Biochemist: The target is pyrroloquinoline quinone biosynthesis protein PqqD, from Cyanophyceae.

Target sequence: MFIKIYSDTCPYLAPGVRLFWDEVRQQSFLLFPEGTLVLNKTALAILELCNCERHTVSENYTVSEIIAALTMKYPSSNLDADVNLFLSQLAARGLIRFESNKSKAK

Starting minibinder: QRELTFETFQEIADKYGIPVMMIGADGSEKPAKGDVSREFAYAMFEHIRENSSAERADRMMAEVEEYWNQ

This is the structural model for those sequences.
Amino acid sequence: MFIKIYSDTCPYLAPGVRLFWDEVRQQSFLLFPEGTLVLNKTALAILELCNCERHTVSENYTVSEIIAALTMKYPSSNLDADVNLFLSQLAARGLIRFESNKSKAK
Amino acid sequence: QRELTFETFQEIADKYGIPVMMIGADGSEKPAKGDVSREFAYAMFEHIRENSSAERADRMMAEVEEYWNQ
Repeated sequence: MFIKIYSDTCPYLAPGVRLFWDEVRQQSFLLFPEGTLVLNKTALAILELCNCERHTVSENYTVSEIIAALTMKYPSSNLDADVNLFLSQLAARGLIRFESNKSKAK
Repeated sequence: QRELTFETFQEIADKYGIPVMMIGADGSEKPAKGDVSREFAYAMFEHIRENSSAERADRMMAEVEEYWNQ
């Protein structure tokens, strides 16, 4: 299944999907209505940037900004392919949606 | 009191149709490993109760608590 990811769109957690972090055991989970996924370190790092509760909005992360931010933290990694594949697979499961970046198209 | 591993938790969860899987950045799904904390279990049950089925969540929670008390 192919879901095309546009680098200038903003991924966010779908309704009914929540991150849960157990700091004592250093484990993270994605909770959704039908079940749970246990996240590894890289998956959590991606999803933390997607869980921006749109605050002042001008700081929403696009897919390209997520890749750039993670690449700065992990410069020896090729994160472009990983981020795109991961987000595509979660979107195929209905766990991630993308905000249309229509504003500021100028 | 017994420790609850993710393996046992998944076996119980399968009875109630509640998937618990590990996912990596490559999208692979694998059985989770380690011990299940009470904090995680209760958060999961509350989430499923609110968003899916209170009956399934409560029945699974009762079985998990029985397991812990053996």

Structural biologist: All the structures and binding outcomes here are computed predictions, not measurements.

Biochemist: The first step puts isoleucine in place of binder Ser37, which hydrogen-bonds to target Asp22 and rests against Arg25. Does recognition improve?

Structural biologist: No, predicted recognition worsens, and the binder has no reliable placement. A branched, greasy side chain probably suits this charged patch poorly. The starting design stays.

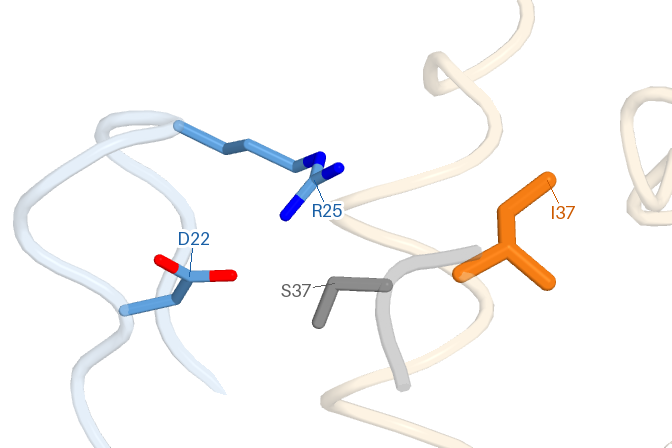
Isoleucine (orange) in place of binder Ser37 (gray), overlaid on the earlier pose beside target Asp22 and Arg25 (blue). Throughout, dashed lines are the polar contacts of just the one model drawn; the text goes by what most predictions agree on, which may be fewer bonds.

Biochemist: Next come asparagine in place of binder Asp26, which grazes target Leu85, and alanine in place of Phe40, which packs from helix 2 against target Phe20, Phe29 and Thr36. Is binding lost?

Structural biologist: No, predicted binding improves, and both swaps carry forward. Asn26 still grazes the target, while Ala40 meets target Asp22 and Phe29. Binder Phe6 gains target Gln27 and Val38, and binder Met44 reaches target Phe29. Alanine may let the helices settle closer, though neither swap is tested alone.

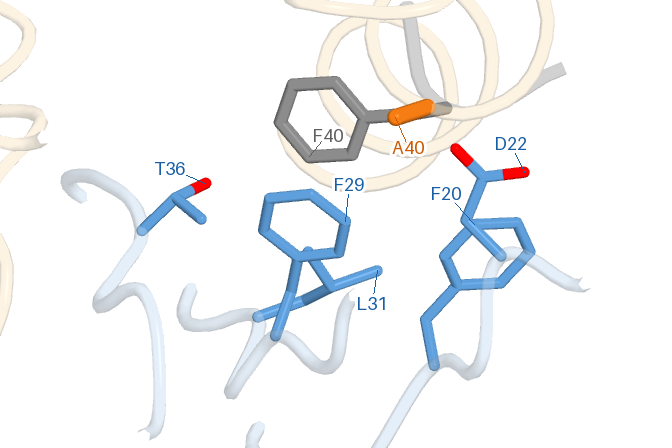
Alanine in place of binder Phe40, with target Phe20, Asp22, Phe29 and Thr36.

Biochemist: Up, down or flat: what about glutamine in place of binder Glu39, near the like-charged target Asp22, with leucine in place of that new Ala40?

Structural biologist: Sharply down in the prediction, with no dependable pose. Easing charge repulsion ought to help, so leucine's branched shape may be the trouble, but the effects can't be separated.

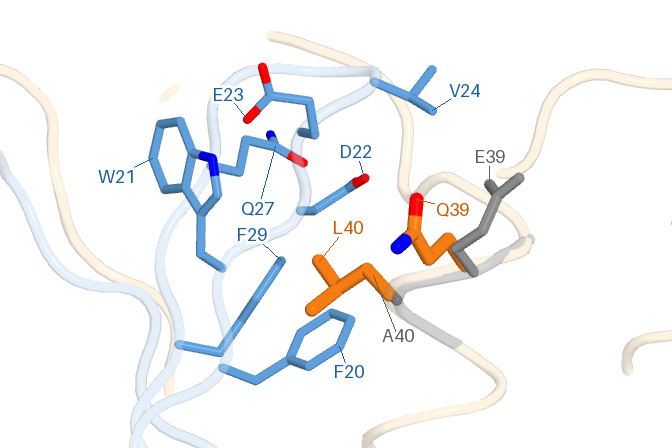
Leucine and glutamine in place of binder Ala40 and Glu39, overlaid near target Phe20, Asp22 and Phe29.

Biochemist: Take serine in place of binder Val36, which brushes target Arg25, and isoleucine in place of Ala43, which sits against target Phe20. Is the binder stickier?

Structural biologist: No, it is predicted to be far less sticky, and its position is uncertain. Isoleucine may crowd the target's aromatic ring, although the loop swap could contribute.

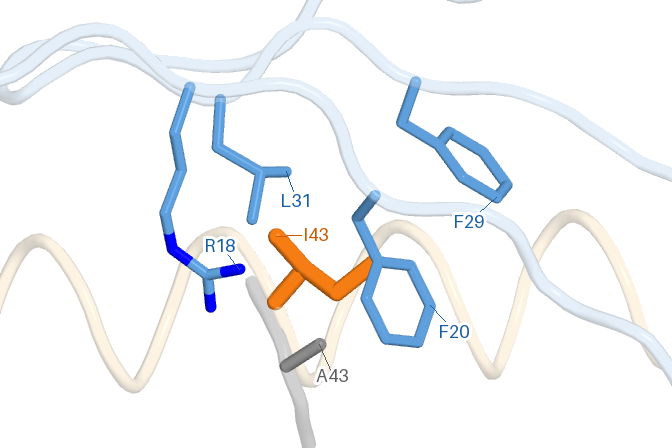
Isoleucine in place of binder Ala43, overlaid near target Phe20, Phe29 and Leu31.

Biochemist: Now the binder gets valine in place of Ala25, glutamine in place of Val36 and tyrosine in place of His47. Ala25 touches target Thr42, and Val36 skims target Arg25. His47 hydrogen-bonds to the target backbone at Gly16 and Leu31 and lies against Arg18, Leu31 and Phe32. Is recognition better?

Structural biologist: No, modelled recognition is much worse, with no convincing complex. Tyrosine may fail to reproduce histidine's hydrogen bonds, but any of these swaps could be responsible.

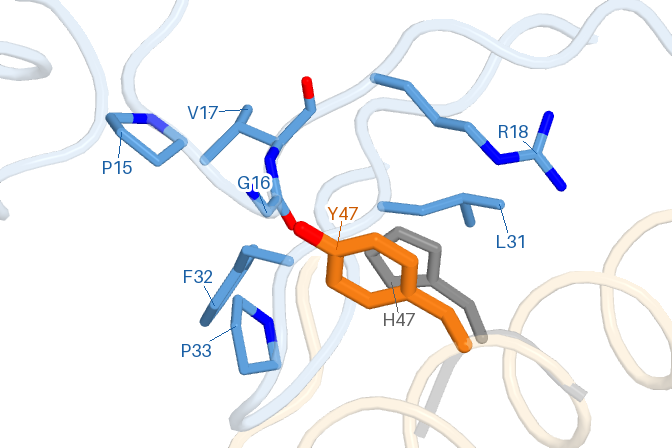
Tyrosine in place of binder His47, overlaid near target Gly16, Arg18, Leu31 and Phe32.

Biochemist: Binder strand 1 takes arginine in place of Val20, which grazes target Thr36, and lysine in place of Ile23, which contacts target Leu37 and Phe86 and pairs with Val38's backbone. Is binding lost?

Structural biologist: Yes, predicted binding declines steeply, leaving no trustworthy pose. Burying lysine's charge in a hydrophobic patch is probably costly, and arginine may add to the damage.

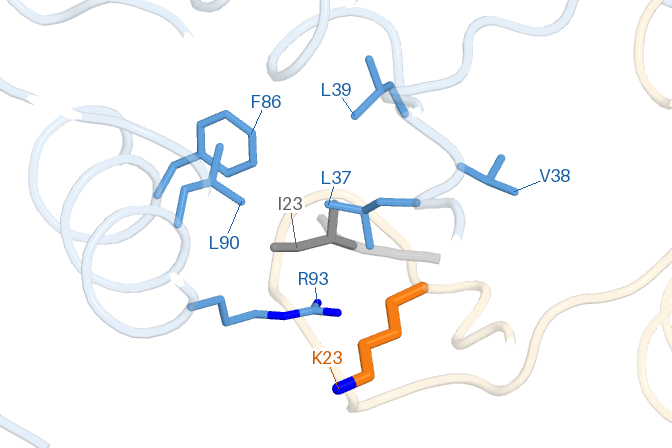
Lysine in place of binder Ile23, with target Leu37, Val38, Phe86 and Leu90.

Biochemist: Consider isoleucine in place of binder Gly24, glycine in place of Ser37 and leucine in place of Glu39. Gly24 brushes target Asn40 and Phe86, Ser37 bonds to target Asp22, and Glu39 lies near that same aspartate. Up, down or flat?

Structural biologist: Far down, by prediction, and the binder can't be placed with confidence. Crowding at position 24 or a floppier loop at 37 could explain it, but nothing isolates a cause.

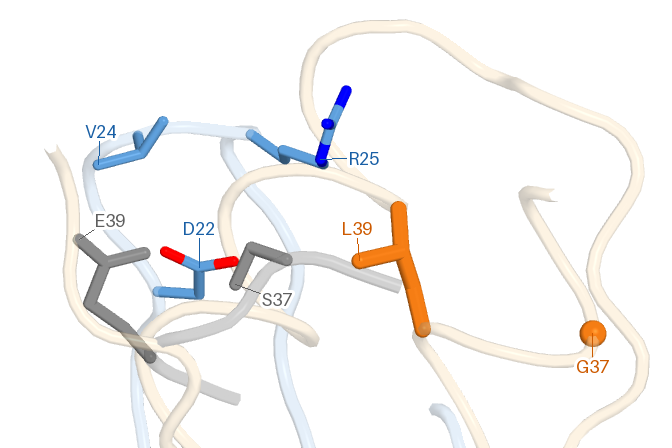
Leucine and glycine in place of binder Glu39 and Ser37, overlaid near target Asp22, Val24 and Arg25.

Biochemist: What about asparagine in place of binder Gly17, arginine in place of Val20 and threonine in place of Ile48? The originals only skim the target, at Glu34, at Thr36, and at Phe32 and Pro33, respectively. Stickier?

Structural biologist: No, much less sticky in the prediction, with no settled pose. Such faint contacts don't explain it. The swaps may disturb the binder's own fold.

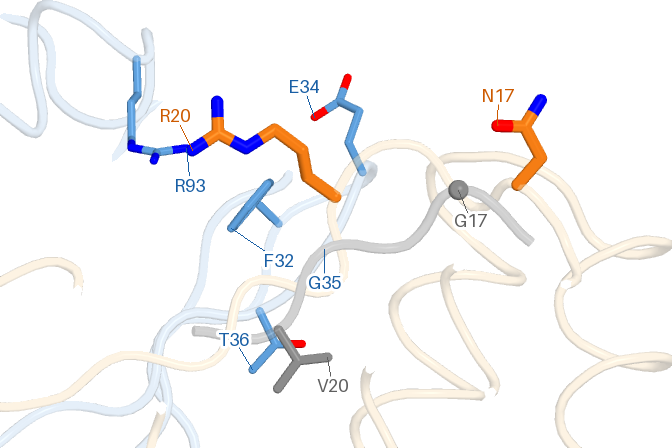
Arginine and asparagine in place of binder Val20 and Gly17, overlaid near target Glu34 and Thr36.

Biochemist: Does lysine in place of binder Ala40, which contacts target Asp22 and Phe29, improve recognition?

Structural biologist: No, predicted recognition worsens. The binder adopts a different pose, where Lys40 makes no lasting target contact. A long, charged side chain seems to fit poorly despite the nearby aspartate.

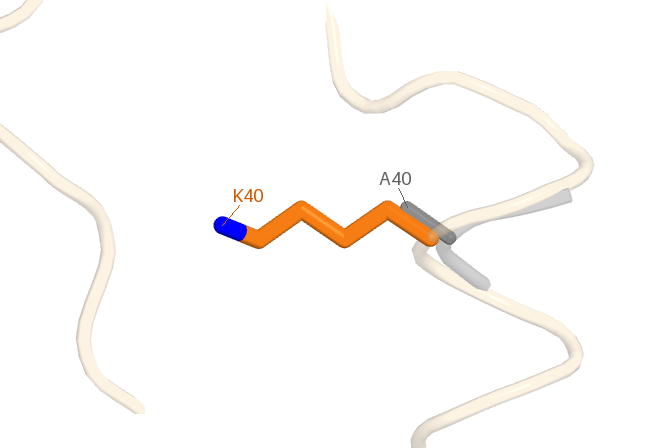
Lysine in place of binder Ala40, with the old binder laid onto the new pose.

Biochemist: Next are asparagine in place of binder Phe6, which lies against target Gln27, Phe29 and Val38, and phenylalanine in place of Met21, whose backbone pairs with target Thr36 and Val38. Is binding lost?

Structural biologist: Yes, computed binding falls heavily, and no reliable arrangement emerges. Asparagine may give up hydrophobic packing, or the new ring may obstruct strand pairing.

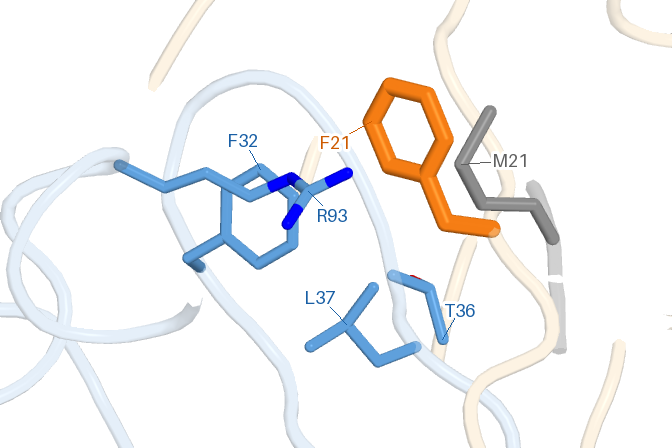
Phenylalanine in place of binder Met21, with target Phe32, Thr36, Leu37 and Arg93.

Biochemist: Binder Pro19, in strand 1, rests on target Glu34 and Gly35 and shares a backbone hydrogen bond with Thr36. With serine in place of Pro19, is binding up, down or flat?

Structural biologist: Up, by a large predicted margin, making this the best design so far. Ser19 forms backbone bonds with both target Glu34 and Thr36. Binder Ile18 now touches target Glu34, and binder Asp35 forms a salt bridge with target Arg25. Serine has the backbone NH that proline lacks, which plausibly extends strand pairing in this design.

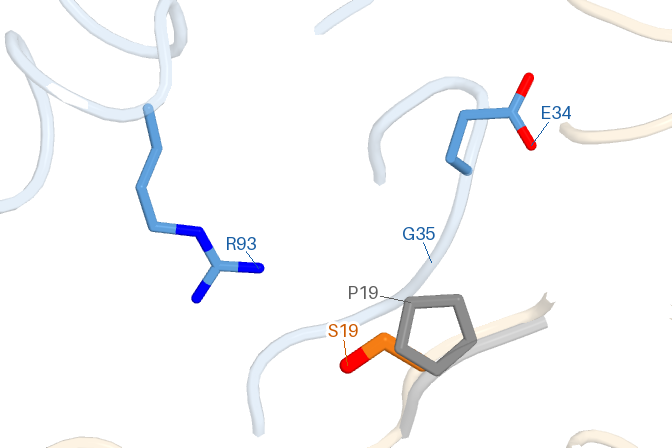
Serine in place of binder Pro19, with target Glu34, Gly35 and Arg93.

Biochemist: Does glycine in place of binder Ala25, a loop residue against target Thr42, make it stickier?

Structural biologist: No, it is predicted to be about equally sticky, so alanine stays. Gly25's backbone bonds to target Asn40, binder Ser19 and Met21 reach target Phe32, and Met21 also meets target Arg93. However, binder Glu3, Ile18 and Ile23 lose their respective links to target Arg25, Glu34 and Val38. Gains and losses may cancel.

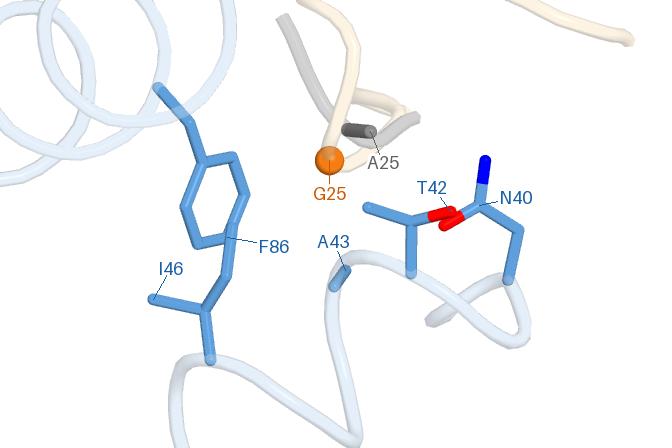
Glycine in place of binder Ala25, with target Asn40, Thr42 and Phe86.

Biochemist: Suppose that same glycine comes with aspartate in place of binder Gly24, which skims target Asn40, Ala43 and Phe86, and tyrosine in place of binder Asp35, the salt-bridge partner of target Arg25. Does recognition improve?

Structural biologist: Yes, predicted recognition improves, and all three swaps are kept. Asp24 and Gly25 touch the target only lightly, while Tyr35 lies against target Arg25 without the salt bridge. Binder Val20 now packs against target Thr36, and binder Ile23 adds a backbone bond with target Asn40. The altered loop may seat the strand better, but no single swap earns the credit.

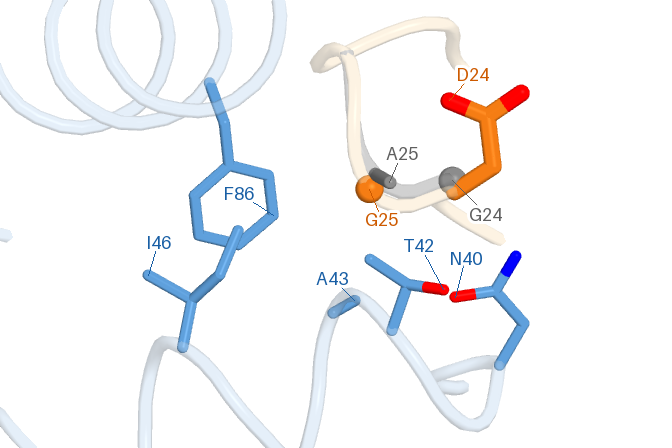
Glycine and aspartate in place of binder Ala25 and Gly24, with target Asn40, Thr42 and Phe86.

Biochemist: Is binding lost with arginine in place of binder Lys15, a helix 1 residue with no persistent target contact?

Structural biologist: No, predicted binding is preserved. Arginine finds no steady partner either, which probably explains it, though binder Val20 loses its packing against target Thr36. Lysine stays.

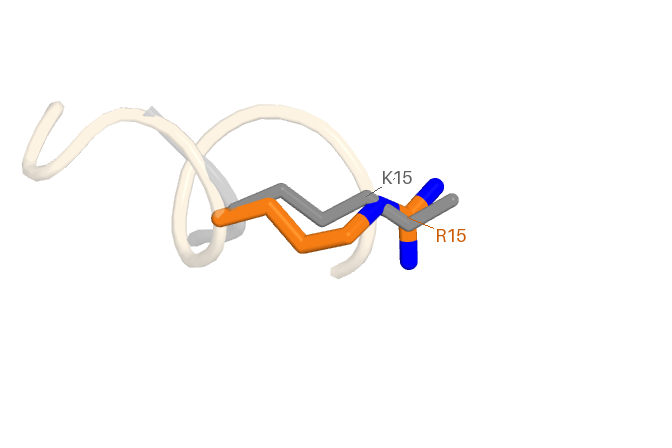
Arginine in place of binder Lys15.

Biochemist: Now take tryptophan in place of both binder Gly25 and His47. The glycine brushes the target around Thr42, Ile46 and Asp82, while the histidine holds target Gly16, Arg18, Leu31 and Phe32. Up, down or flat?

Structural biologist: Down, in the prediction. Trp25 packs against target Thr42, Ile46, Leu79 and Asp82, hydrogen-bonding to the last. Trp47 keeps histidine's contacts and adds packing against target Gly16 and Val17. Yet binder Ile18, Val20 and Ile23 lose their respective links to target Glu34, Thr36 and Asn40. One or both bulky rings may gain contact at the strand's expense.

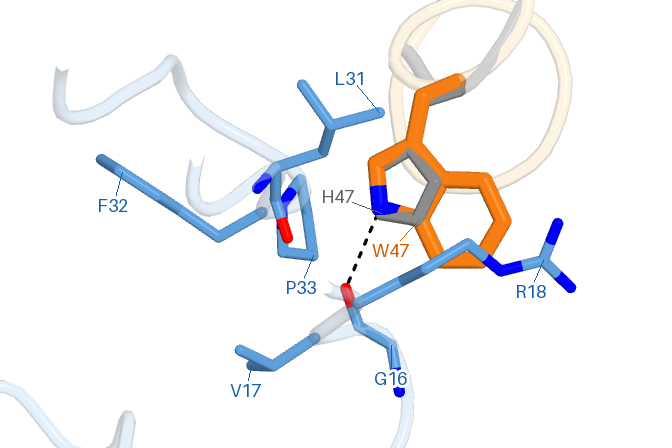
Tryptophan in place of binder His47, with target Gly16, Val17, Arg18, Leu31 and Phe32.

Biochemist: Binder Ser37 currently bonds to target Asp22 and touches Val24. Is glutamate in place of Ser37 stickier?

Structural biologist: No, modelled stickiness is about the same, and serine stays. Glu37 contacts target Asp22 and Val24 and forms a salt bridge with Arg25, while binder Glu39 no longer sits near target Asp22. Those gains may be offset by losing serine's hydrogen bond and the packing of binder Ile18 and Val20.

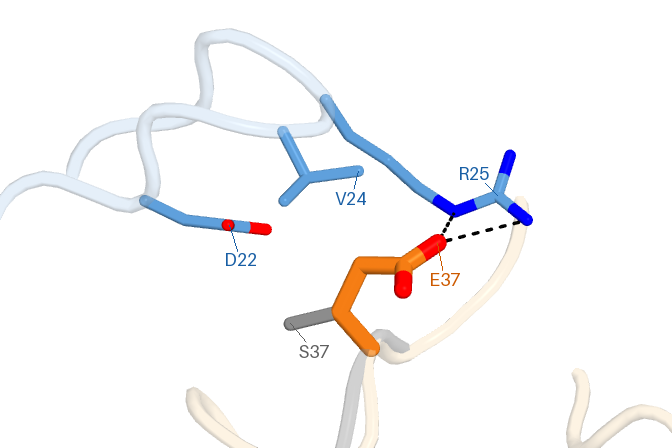
Glutamate in place of binder Ser37, with target Asp22, Val24 and Arg25.

Biochemist: Consider proline in place of binder Ser19, leucine in place of Met21 and lysine in place of Arg56. The first two pair with the target backbone at Glu34, Thr36 and Val38, and the arginine, in helix 3, forms a salt bridge with target Glu34. Does recognition improve?

Structural biologist: No, predicted recognition is essentially unaffected, and the swaps aren't kept. Leu21 retains the backbone bonds. Pro19 touches target Gly35 and bonds to Thr36, but both the backbone bond and the salt bridge to target Glu34 go, as does binder Val20's packing. Binder Glu29 gains a hydrogen bond to target Gln89. The contacts don't fully explain why proline is tolerated here, so serine's advantage may depend on context.

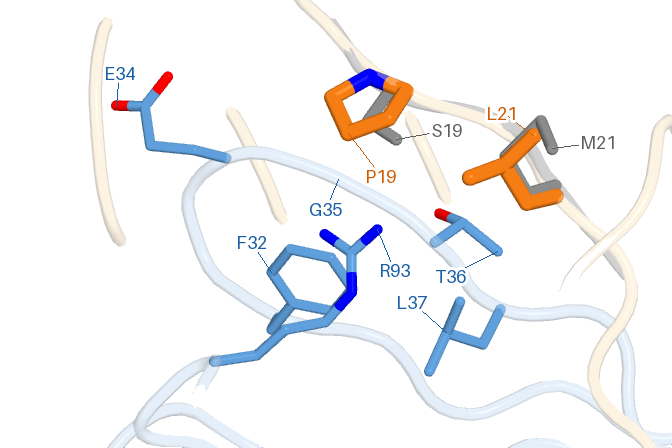
Proline and leucine in place of binder Ser19 and Met21, with target Glu34, Gly35 and Thr36.

Biochemist: Which design is best overall?

Structural biologist: The one carrying Ser19, Asp24, Gly25, Asn26, Tyr35 and Ala40. It is predicted to bind far better than the start, with a confidently modelled interface.

Final sequence: QRELTFETFQEIADKYGISVMMIDGNGSEKPAKGYVSREAAYAMFEHIRENSSAERADRMMAEVEEYWNQ

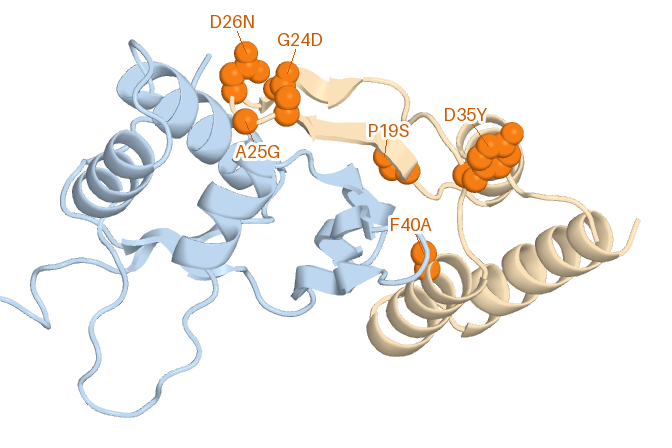
The final complex, with the target pale blue, the binder pale orange and side chains that differ from the start as orange spheres.

Biochemist: So what does this target want from a binder?

Structural biologist: The predictions favor a strand whose positions 19, 21 and 23 pair with the target backbone from Glu34 to Asn40. Serine can help at binder position 19, methionine or leucine serves at 21, and a hydrophobic isoleucine at 23 covers target Leu37, Phe86 and Leu90.

They also favor an aromatic binder Phe6, with Met44 and small alanines at 40 and 43, over the target's Phe20 and Phe29 patch, and binder His47 bonding to the target backbone. Binder position 37 suits a polar side chain, and binder Glu29 and Arg56 complement the charges of target Arg93 and Glu34.

They disfavor isoleucine at binder position 37 and lysine at 40. Less certainly, because the swaps come in groups, they argue against positive charge at 20 or 23, branched side chains at 40 or 43, losing the ring at 6, and large rings at 25 and 47 that may loosen the paired strand.